# Designing a Minibinder against a PAP2 Family Phosphatase

The target was a PAP2 family phosphatase from a Thermoleophilia bacterium, possibly one domain of it: MSILSAATPVFAVPTGVDRLGFPSYRPLPGGVPNPPNAWVEANELNMVRTLNARAQQNPQALKFTEYISEHGAFGIWMDFAKQYRKTAGFVRGWLGTGVMLAAMGSAALKTTIAKRGYDRLRPFQIDPSIHPLGKIPKDASFPSGHTSAAYAAATALSTLWPARAQEFGWWARQTGLSRVHAGVHFPSDVQMGAQVGIQSGLAATSFLR

The binder was a 73-residue minibinder, and the first template was this starting design: MVKKIVKLIRKAAKEASKFNTKKVTKAMEEAEKLKKKLSKKEIDEARKELEKYKDDEYIQQFGEIVLEPDKLQ

In silico complex, binder last:
């Protein structure tokens, strides 16, 4: 049924963690580090080409990729925040929504700064055989903005609603994978997006710990 | 109870493929509540029953979340 994760050799993170969504967190004390060298990038480009072609060839995978690419950075998390409000009550629920949005905003700022600094080309801009799915982004590739927003929301919500943390990680992972399948990001863009997002979510919820 | 928890895990995977976050959460909460009532033997039986769906990655992932949460930490 699911083919977005069928070829799991694409990501550098060990498969067990990758399957369930939250990678091991690696703090970013000096900010977002350089994207990978040209050799690693060439290998990742081959992975994107393969996954992009598979997503195009399977209608269900294509539909899932396009939906998650459109909704995985914001809409899904607003739905989860709404579910949280129903569990936590009005005051705590809306404070939790605000904390989640603050985490996502912090991640967006960090990714914007890093994108301007590194100006990495996207896979489809390098390889014409890669056909972007969904909207064609105009900003730099590294790090992934969708992924950082998703992991910021997932991390914040996991602190607020720990019973659902594995679910949040699962949806955040699908968001990151969808960007690779869509041909718009390298795996390393997604991996760093996840770290930025987790950092932002942990910072936004630090007062709760 | 083994058949029921497997059915709930499969429902979560099916609803995830349809983007129904509320139905995924509901199925998962019901499965986790039921898991707390299962003996170790019944949990092992549920794991074995899930092997019938080994090619469905979502079923396997949601099954691990419900039946083996400690392995995910």
């Amino acid at each position: 049924m699911s083919i977005l994760s069928a070829a799991t050799p694409v990501f550098a993170v060990p498969t067990g963690v990758d399957r369930l969504g939250f990678p091991s967190y690696r703090p970013l004390p000096g900010g977002v580090p350089n994207p990978p060298n040209a050799w690693v990038e060439a290998n990742e480009l081959n992975m994107v080409r393969t996954l992009n072609a598979r997503a195009q060839q399977n209608p269900q995978a294509l539909k899932f990729t396009e939906y998650i690419s459109e909704h995985g950075a914001f809409g899904i998390w607003m739905d989860f925040a709404k579910q949280y409000r129903k569990t936590a009550g009005f005051v705590r629920g809306w404070l939790g929504t605000g904390v989640m949005l603050a985490a996502m905003g912090s991640a967006a700022l960090k990714t914007t700064i890093a994108k301007r600094g590194y100006d990495r080309l996207r896979p489809f801009q390098i390889d014409p055989s890669i056909h972007p799915l969904g909207k064609i982004p105009k900003d730099a590739s590294f790090p992934s903005g969708h992924t950082s927003a998703a992991y910021a929301a997932a991390t914040a919500l996991s602190t607020l609603w720990p019973a659902r943390a594995q679910e949040f990680g699962w949806w955040a992972r699908q968001t990151g994978l969808s960007r690779v399948h869509a041909g718009v990001h390298f795996p390393s863009d997604v991996q760093m997006g996840a770290q930025v997002g987790i950092q932002s979510g942990l910072a936004a919820t630090s007062f709760l710990r | 109870m083994v058949k029921k928890i497997v059915k709930l895990i499969r429902k979560a995977a099916k609803e995830a493929s349809k983007f129904n976050t509320k139905k995924v959460t509901k199925a998962m909460e019901e499965a986790e509540k039921l898991k707390k009532k299962l003996s170790k033997k019944e949990i092992d039986e549920a794991r074995k029953e899930l092997e019938k769906y080994k090619d469905d990655e979502y079923i396997q992932q949601f099954g691990e979340i419900v039946l083996e949460p400690d392995k995910l930490q």

The site on the target was built mostly from helices, with a few loop residues at its edge. It offered aromatic side chains (F64, Y67, F80, W170, W171) and, among them, charged ones (R19, D79, R164, E167). The starting binder met it with helix 2, helix 4, the end of helix 1 and two loops. Structures and binding changes alike were predicted by computer; none was measured.

Each mutant below was compared with the template, meaning the best design so far.

## 1. T to S at position 25

With T to S at position 25, the binder was predicted to form its complex with the target far less readily than the template did. The template stayed as it was.

The binder's T25, on helix 2, had hydrogen-bonded to the target's Q83 and E167, with a further bond from its backbone to E167. In the mutant, S25 bonded to R164 and E167 instead. Nearby, T21 lost its packing on F80, and E32 lost its salt bridge with R164. Serine keeps the hydroxyl but lacks threonine's methyl group, so that small loss of bulk may have left the helix less well seated.

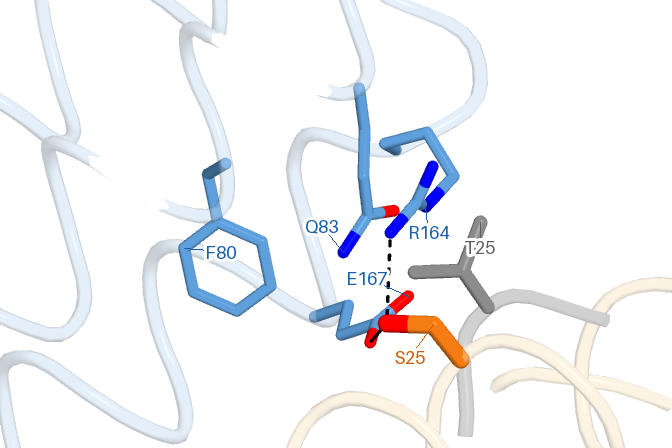
T to S at position 25, with the old side chain in gray, the new one in orange and target residues F80, Q83, R164 and E167 in blue. Dashes in these pictures mark polar contacts in a single prediction; the text follows the consensus of the predictions, so the two can differ.

## 2. Y to F at position 58

Versus the template, the mutant with Y to F at position 58 was predicted to be the stronger binder, by a plain margin. It became the new template.

Y58, on helix 4, had packed on the target's S2, F64 and W170. F58 kept the two aromatic neighbors and gave up S2, while F19 of the binder gained contact with I68. The tyrosine's hydroxyl had made no hydrogen bond in the model, so removing it probably cost little beside such greasy partners.

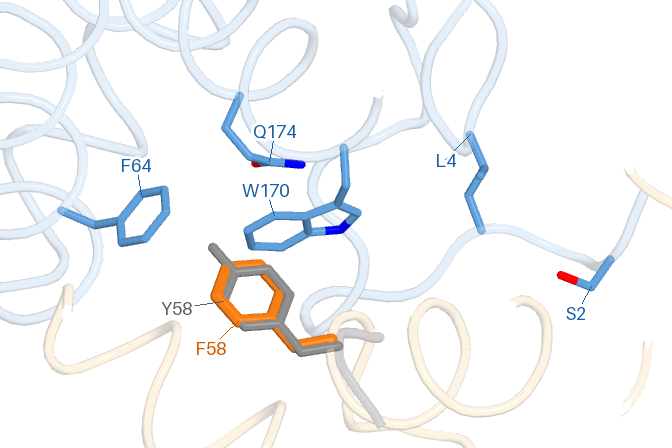
Y to F at position 58, shown with target residues S2, L4, F64, W170 and Q174.

## 3. E to Y at position 32 and L to E at position 72

The mutant carrying E to Y at position 32 and L to E at position 72 was expected to come out far behind the template, which was kept.

E32, on helix 2, had formed a salt bridge with the target's R164. Y32 packed on that arginine and hydrogen-bonded to E167. L72, in the loop at the binder's tail end, had rested on L20 and Q166; E72 held no lasting contact. E29 picked up a salt bridge with R164, but F19 lost I68 and T25 lost its hydrogen bond to E167. Placing a charge where leucine had met L20 may have hurt, as may removing one beside R164. The two edits came together, so their shares are unknown.

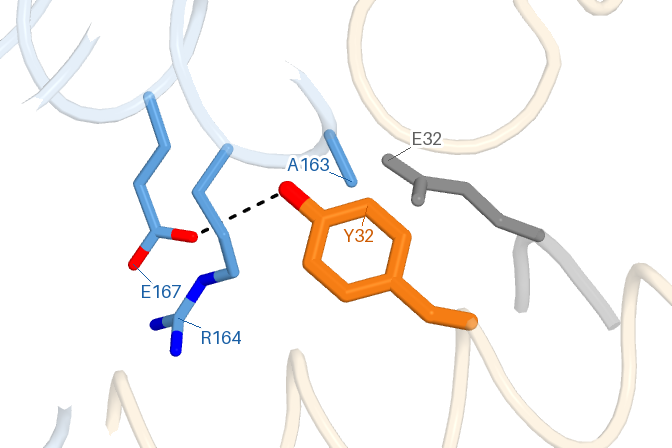
E to Y at position 32, shown with target residues A163, R164 and E167.

## 4. Q to N at position 61 and F to V at position 62

Once Q to N at position 61 and F to V at position 62 were made, the binder was predicted to grip the target far more loosely than the template did. The template did not change.

Both residues sat on helix 4. Q61 had packed on the target's L20 and W170 and hydrogen-bonded to W170, and F62 had packed on the same tryptophan. The mutant's modelled placement was too uncertain for new contacts to be read. Both replacements are smaller, so they may have filled the space around W170 poorly; the pair cannot be split.

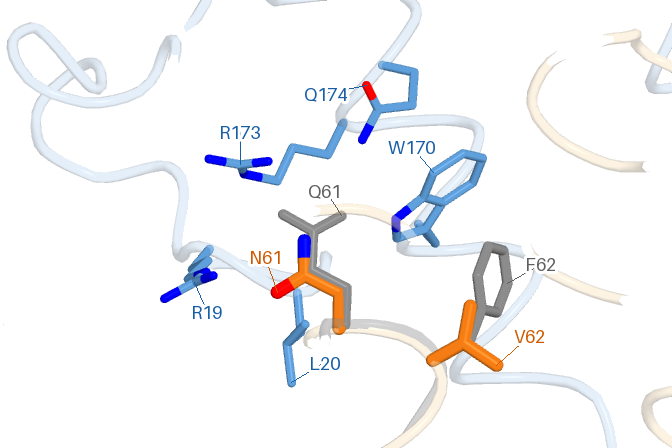
Q to N at position 61 and F to V at position 62, laid onto the earlier design's pose, with target residues R19, L20, W170, R173 and Q174.

## 5. F to L at position 62

With F to L at position 62 as the only edit, the complex was predicted to form far less readily than the template's. The template carried on unchanged.

F62 had packed on the target's W170, and L62 did so too. I65 of the binder even gained contact with that tryptophan, while F19 lost I68. Leucine lacks the aromatic ring, but these modest shifts do not account for so large a drop.

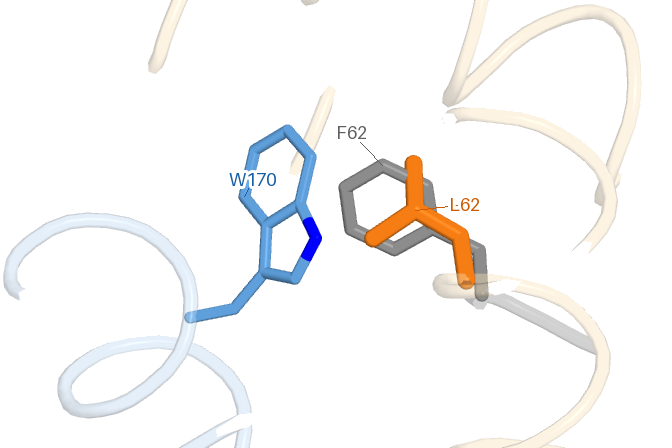
F to L at position 62, shown with target residue W170.

## 6. T to F at position 21

Versus the template, the mutant with T to F at position 21 was probably much the weaker binder, according to the prediction. The template was retained.

T21, near the start of helix 2, had packed on the target's F80 and W171. The model gave F21 no position that could be trusted, so its contacts are unknown. Phenylalanine is much bulkier than threonine, and the likeliest reading is that this spot had no room for it.

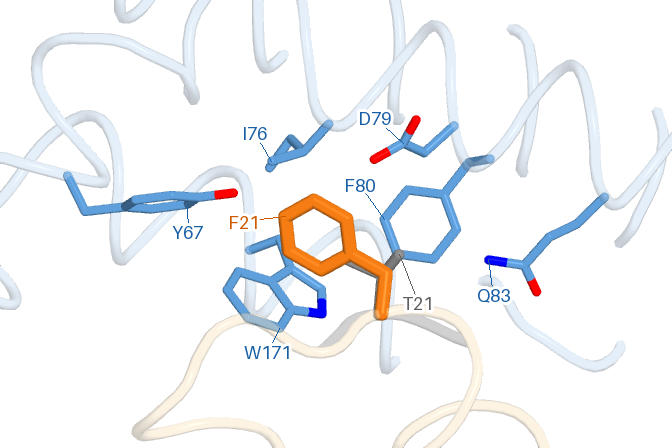
T to F at position 21, laid onto the earlier design's pose, with target residues Y67, I76, D79, F80, Q83 and W171.

## 7. E to Q at position 32

The mutant with E to Q at position 32 was predicted to land far behind the template, which stayed in place.

E32 had formed a salt bridge with the target's R164. Glutamine is nearly the same size but carries no charge, so it could not replace that bridge. The loss of charge is a reasonable explanation, though the mutant's pose was too unsure to show what Q32 did instead.

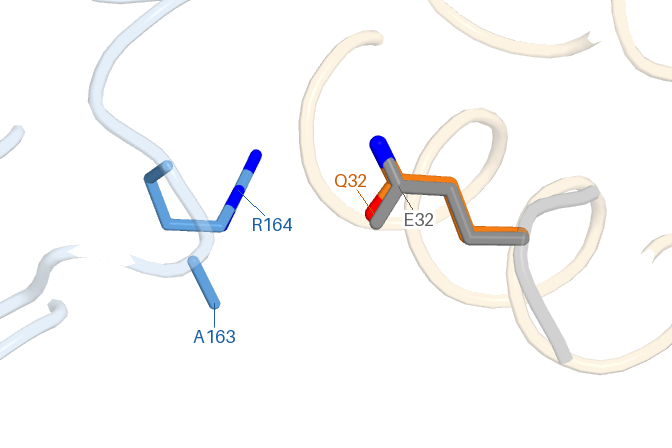
E to Q at position 32, shown with target residues A163 and R164.

## 8. F to Q at position 58

Once F to Q at position 58 was made, the binder was predicted to hold the target far more loosely than the template did. The template remained.

F58 had packed on the target's F64 and W170. Glutamine is polar and has no ring, which probably made it a poor partner for two aromatic side chains. The model did not settle on a reliable position for the mutant.

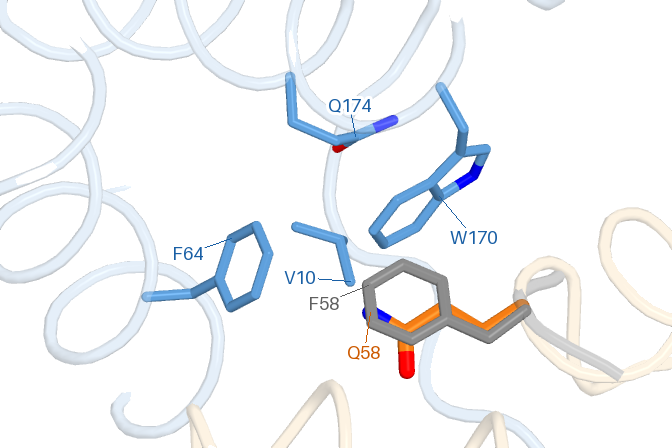
F to Q at position 58, shown with target residues V10, F64, W170 and Q174.

## 9. F to V at position 19

With F to V at position 19, the complex was predicted to form far less readily than the template's, and the template was kept.

F19, in the loop between helices 1 and 2, had packed on the target's F64, Y67 and I68. Valine is greasy too, but smaller and without a ring, so it probably covered less of that patch. The mutant's placement was not dependable enough to check this directly.

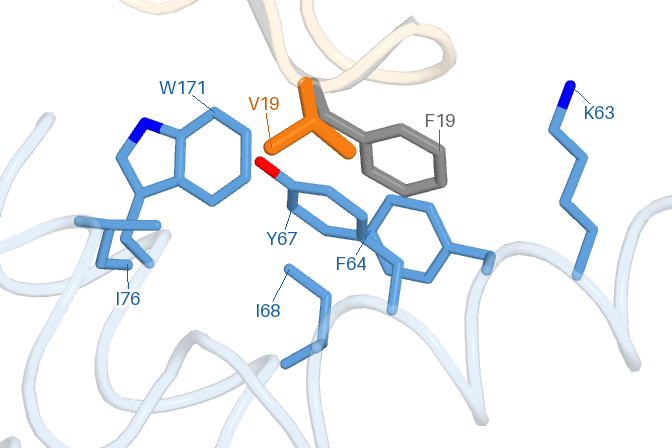
F to V at position 19, laid onto the earlier design's pose, with target residues K63, F64, Y67, I68, I76 and W171.

## 10. V to Y at position 24 and F to L at position 62

Versus the template, the mutant with V to Y at position 24 and F to L at position 62 was predicted to be much the stronger binder. It became the new template.

V24, on helix 2, had touched only the target's E167. Y24 packed on F80 and W171 and hydrogen-bonded to E167 and W171. L62 stayed against W170. Around them, F19 and T21 reached I76, and T21 hydrogen-bonded to D79, while T25 lost its hydrogen bond to E167. Tyrosine offers both a ring and a hydroxyl, which suits this mix of aromatic and polar neighbors. F to L at position 62 had done badly alone, so the gain probably depended on Y24, but V to Y at position 24 was not tried by itself.

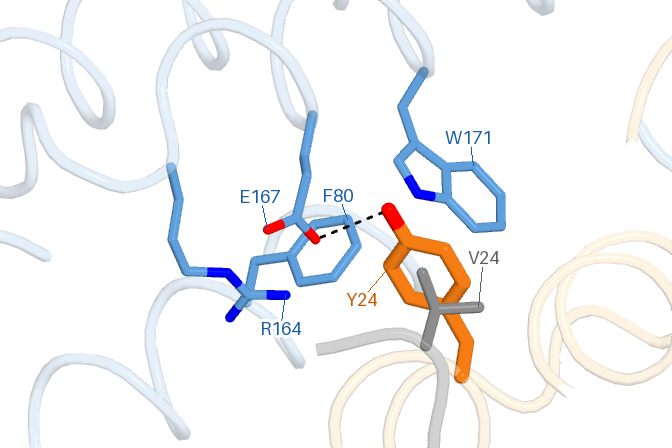
V to Y at position 24, shown with target residues F80, R164, E167 and W171.

## 11. Y to L at position 24 and F to Y at position 58

The mutant with Y to L at position 24 and F to Y at position 58 was predicted to finish far behind the template, which did not change.

Y24 had packed on the target's F80 and W171 and hydrogen-bonded to E167 and W171. F58 had packed on F64, W170 and Q174. Leucine has neither ring nor hydroxyl, so it could not have kept those hydrogen bonds. No firm pose emerged, and this pair alone does not show which edit mattered more.

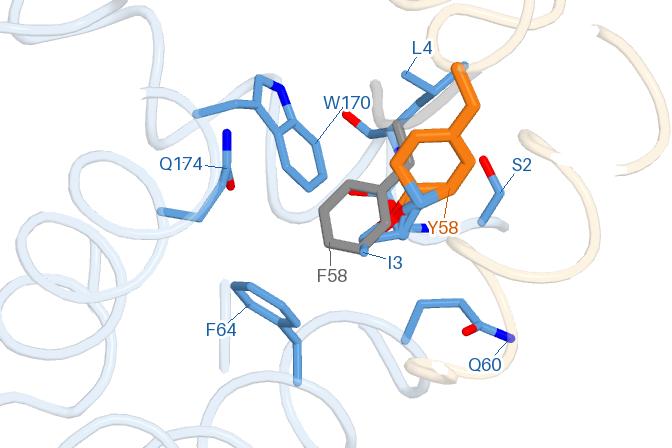
F to Y at position 58, shown with target residues S2, I3, L4, Q60, F64, W170 and Q174.

## 12. S to L at position 17 and F to W at position 19

Once S to L at position 17 and F to W at position 19 were made, the binder was predicted to grip the target far more loosely than the template did. The template stood.

S17, at the end of helix 1, had only brushed the target's Q60, while F19 had packed on F64, Y67 and I76. In the mutant the whole binder shifted, and neither L17 nor W19 kept a steady contact. T21 also lost its packing on F80 and W171 and its backbone hydrogen bond to Q83. Both new side chains are larger, and the added bulk may have pushed the binder out of place.

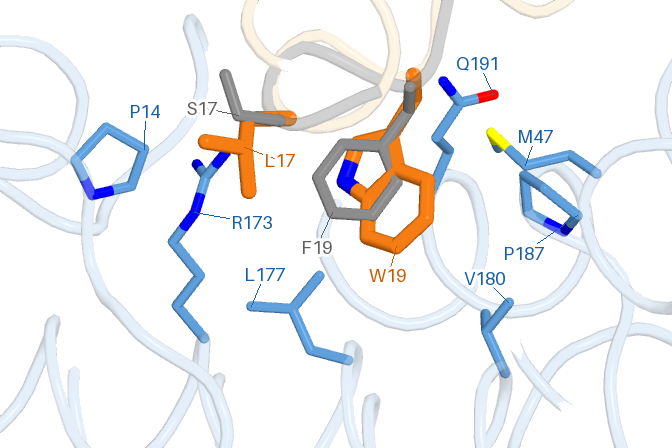
S to L at position 17 and F to W at position 19, with the old binder laid onto the new pose and target residues P14, M47, R173, L177, V180, P187 and Q191.

## 13. A to M at position 16 and Y to F at position 24

With A to M at position 16 and Y to F at position 24, the complex was predicted to form far less readily than the template's. The template was carried forward again.

A16, on helix 1, had packed on the target's W170 and W171. Y24 had packed on F80 and W171 and hydrogen-bonded to E167 and W171. Phenylalanine keeps the ring but cannot make those hydrogen bonds, and methionine is far larger than alanine. Either change could have done the harm, and the uncertain pose does not separate them.

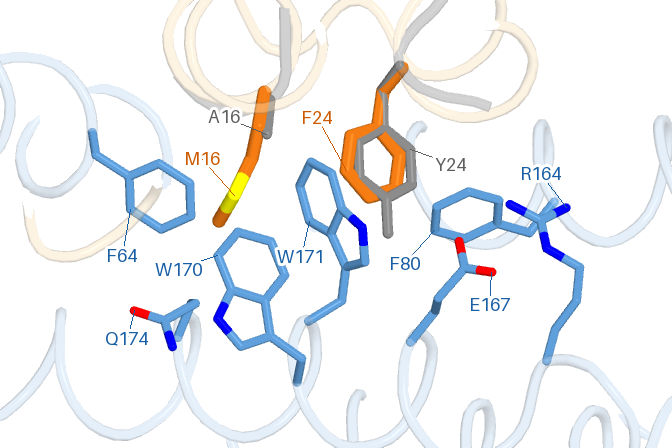
A to M at position 16 and Y to F at position 24, laid onto the earlier design's pose, with target residues F64, F80, R164, E167, W170, W171 and Q174.

## 14. M to I at position 28 and D to G at position 56

Versus the template, the mutant with M to I at position 28 and D to G at position 56 was predicted to be much the weaker binder. The template was kept.

M28, on helix 2, had packed on the target's E167. D56, in the loop before helix 4, had made only slight contact with Q60. Glycine makes a loop more flexible, which may have loosened helix 4, but the contacts do not settle the matter and the two edits were never separated.

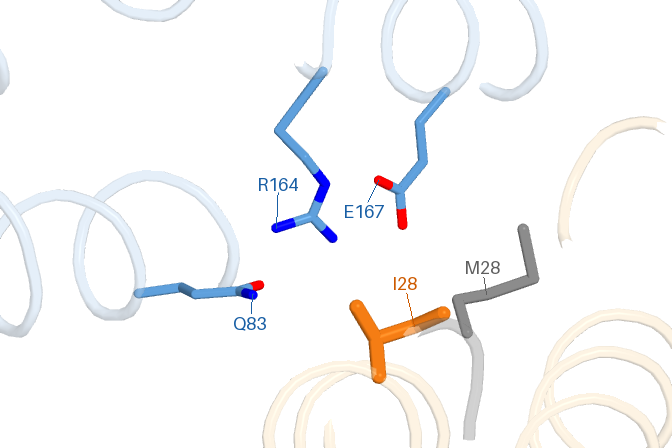
M to I at position 28, shown with target residues Q83, R164 and E167.

## 15. F to Y at position 58

The mutant with F to Y at position 58 was expected to come out about level with the template, so the template stayed.

F58 had packed on the target's F64, W170 and Q174. Y58 kept both aromatic partners and exchanged Q174 for Q60, while T21 lost I76. The ring probably matters most here, with the hydroxyl adding little either way. This also suggests that Y to L at position 24 did most of the damage when the two edits were paired.

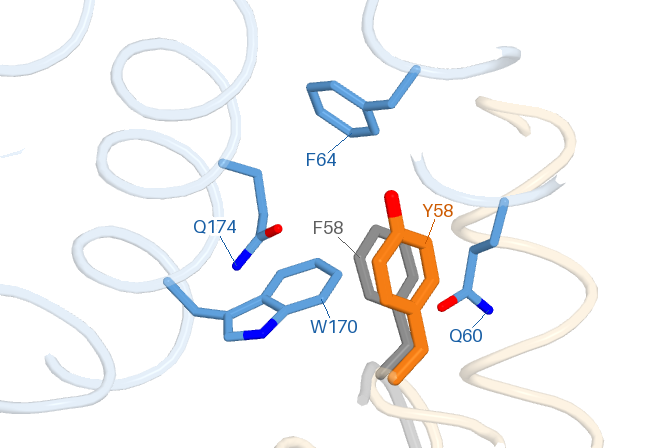
F to Y at position 58, shown with target residues Q60, F64, W170 and Q174.

## 16. L to H at position 62

Once L to H at position 62 was made, the binder was predicted to grip the target more loosely than the template did, by a plain margin. The template was unchanged.

L62 had packed on the target's W170, and H62 still did. L72 gained contact with Q166, but F19 lost I76, T21 lost W171 and Y24 lost F80. Histidine is more polar than leucine, which may suit this greasy contact less well.

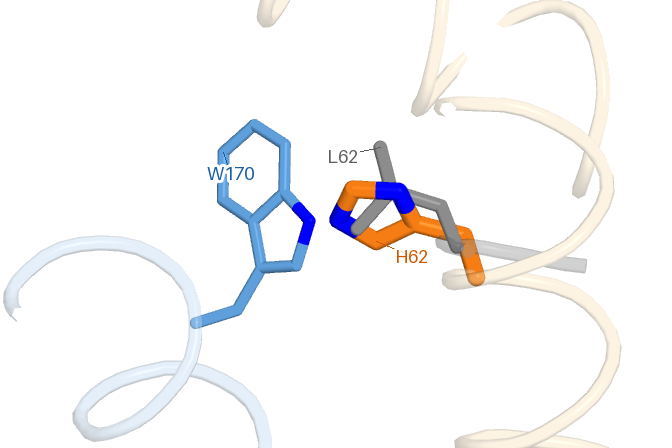
L to H at position 62, shown with target residue W170.

## The best design

The best design was the mutant from trial 10, which differs from the start by V to Y at position 24, Y to F at position 58 and F to L at position 62. It was predicted to bind far better than the starting design: MVKKIVKLIRKAAKEASKFNTKKYTKAMEEAEKLKKKLSKKEIDEARKELEKYKDDEFIQQLGEIVLEPDKLQ

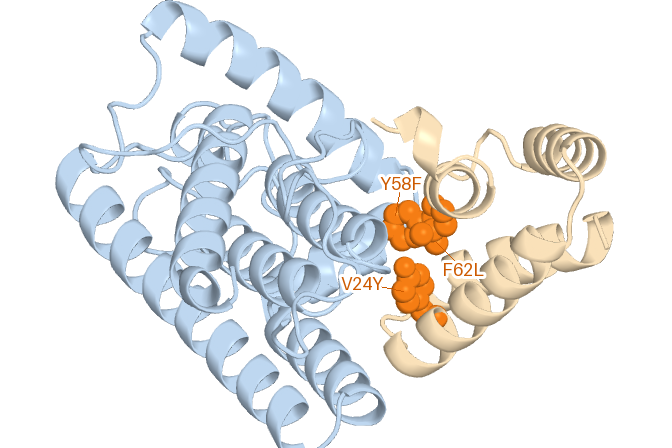
The whole final complex, with the target in pale blue, the binder in pale orange and the side chains that differ from the start as orange spheres.

## What this target wants from a binder

The predictions favor an aromatic side chain at position 58, facing the target's F64 and W170. Phenylalanine and tyrosine both served, with phenylalanine ahead in one background and level in the other, while glutamine did badly. Phenylalanine was also favored at position 19, against F64, Y67 and I76. Valine fell far short there, and so did tryptophan, though only alongside a second edit.

At position 24, tyrosine looked best, joining packing on F80 and W171 to hydrogen bonds with E167 and W171. Leucine and phenylalanine both fared badly in its place, each in a pair. Position 62 depended on its surroundings: leucine failed while V24 was present but belonged to the best design beside Y24. Histidine was worse there.

Small residues were favored where helix 2 runs close to the target. Threonine at 21 was far better than phenylalanine, and threonine at 25 far better than serine. Glutamate at 32 was favored opposite R164, since losing its charge was costly, although it was tested only before Y24 arrived.

The evidence is softer elsewhere. Keeping A16, Q61, M28, D56 and L72 is the cautious choice, because each was changed only together with another residue. Overall, the predictions advise against polar side chains facing F64 and W170, extra bulk at position 21, and the loss of negative charge near R164.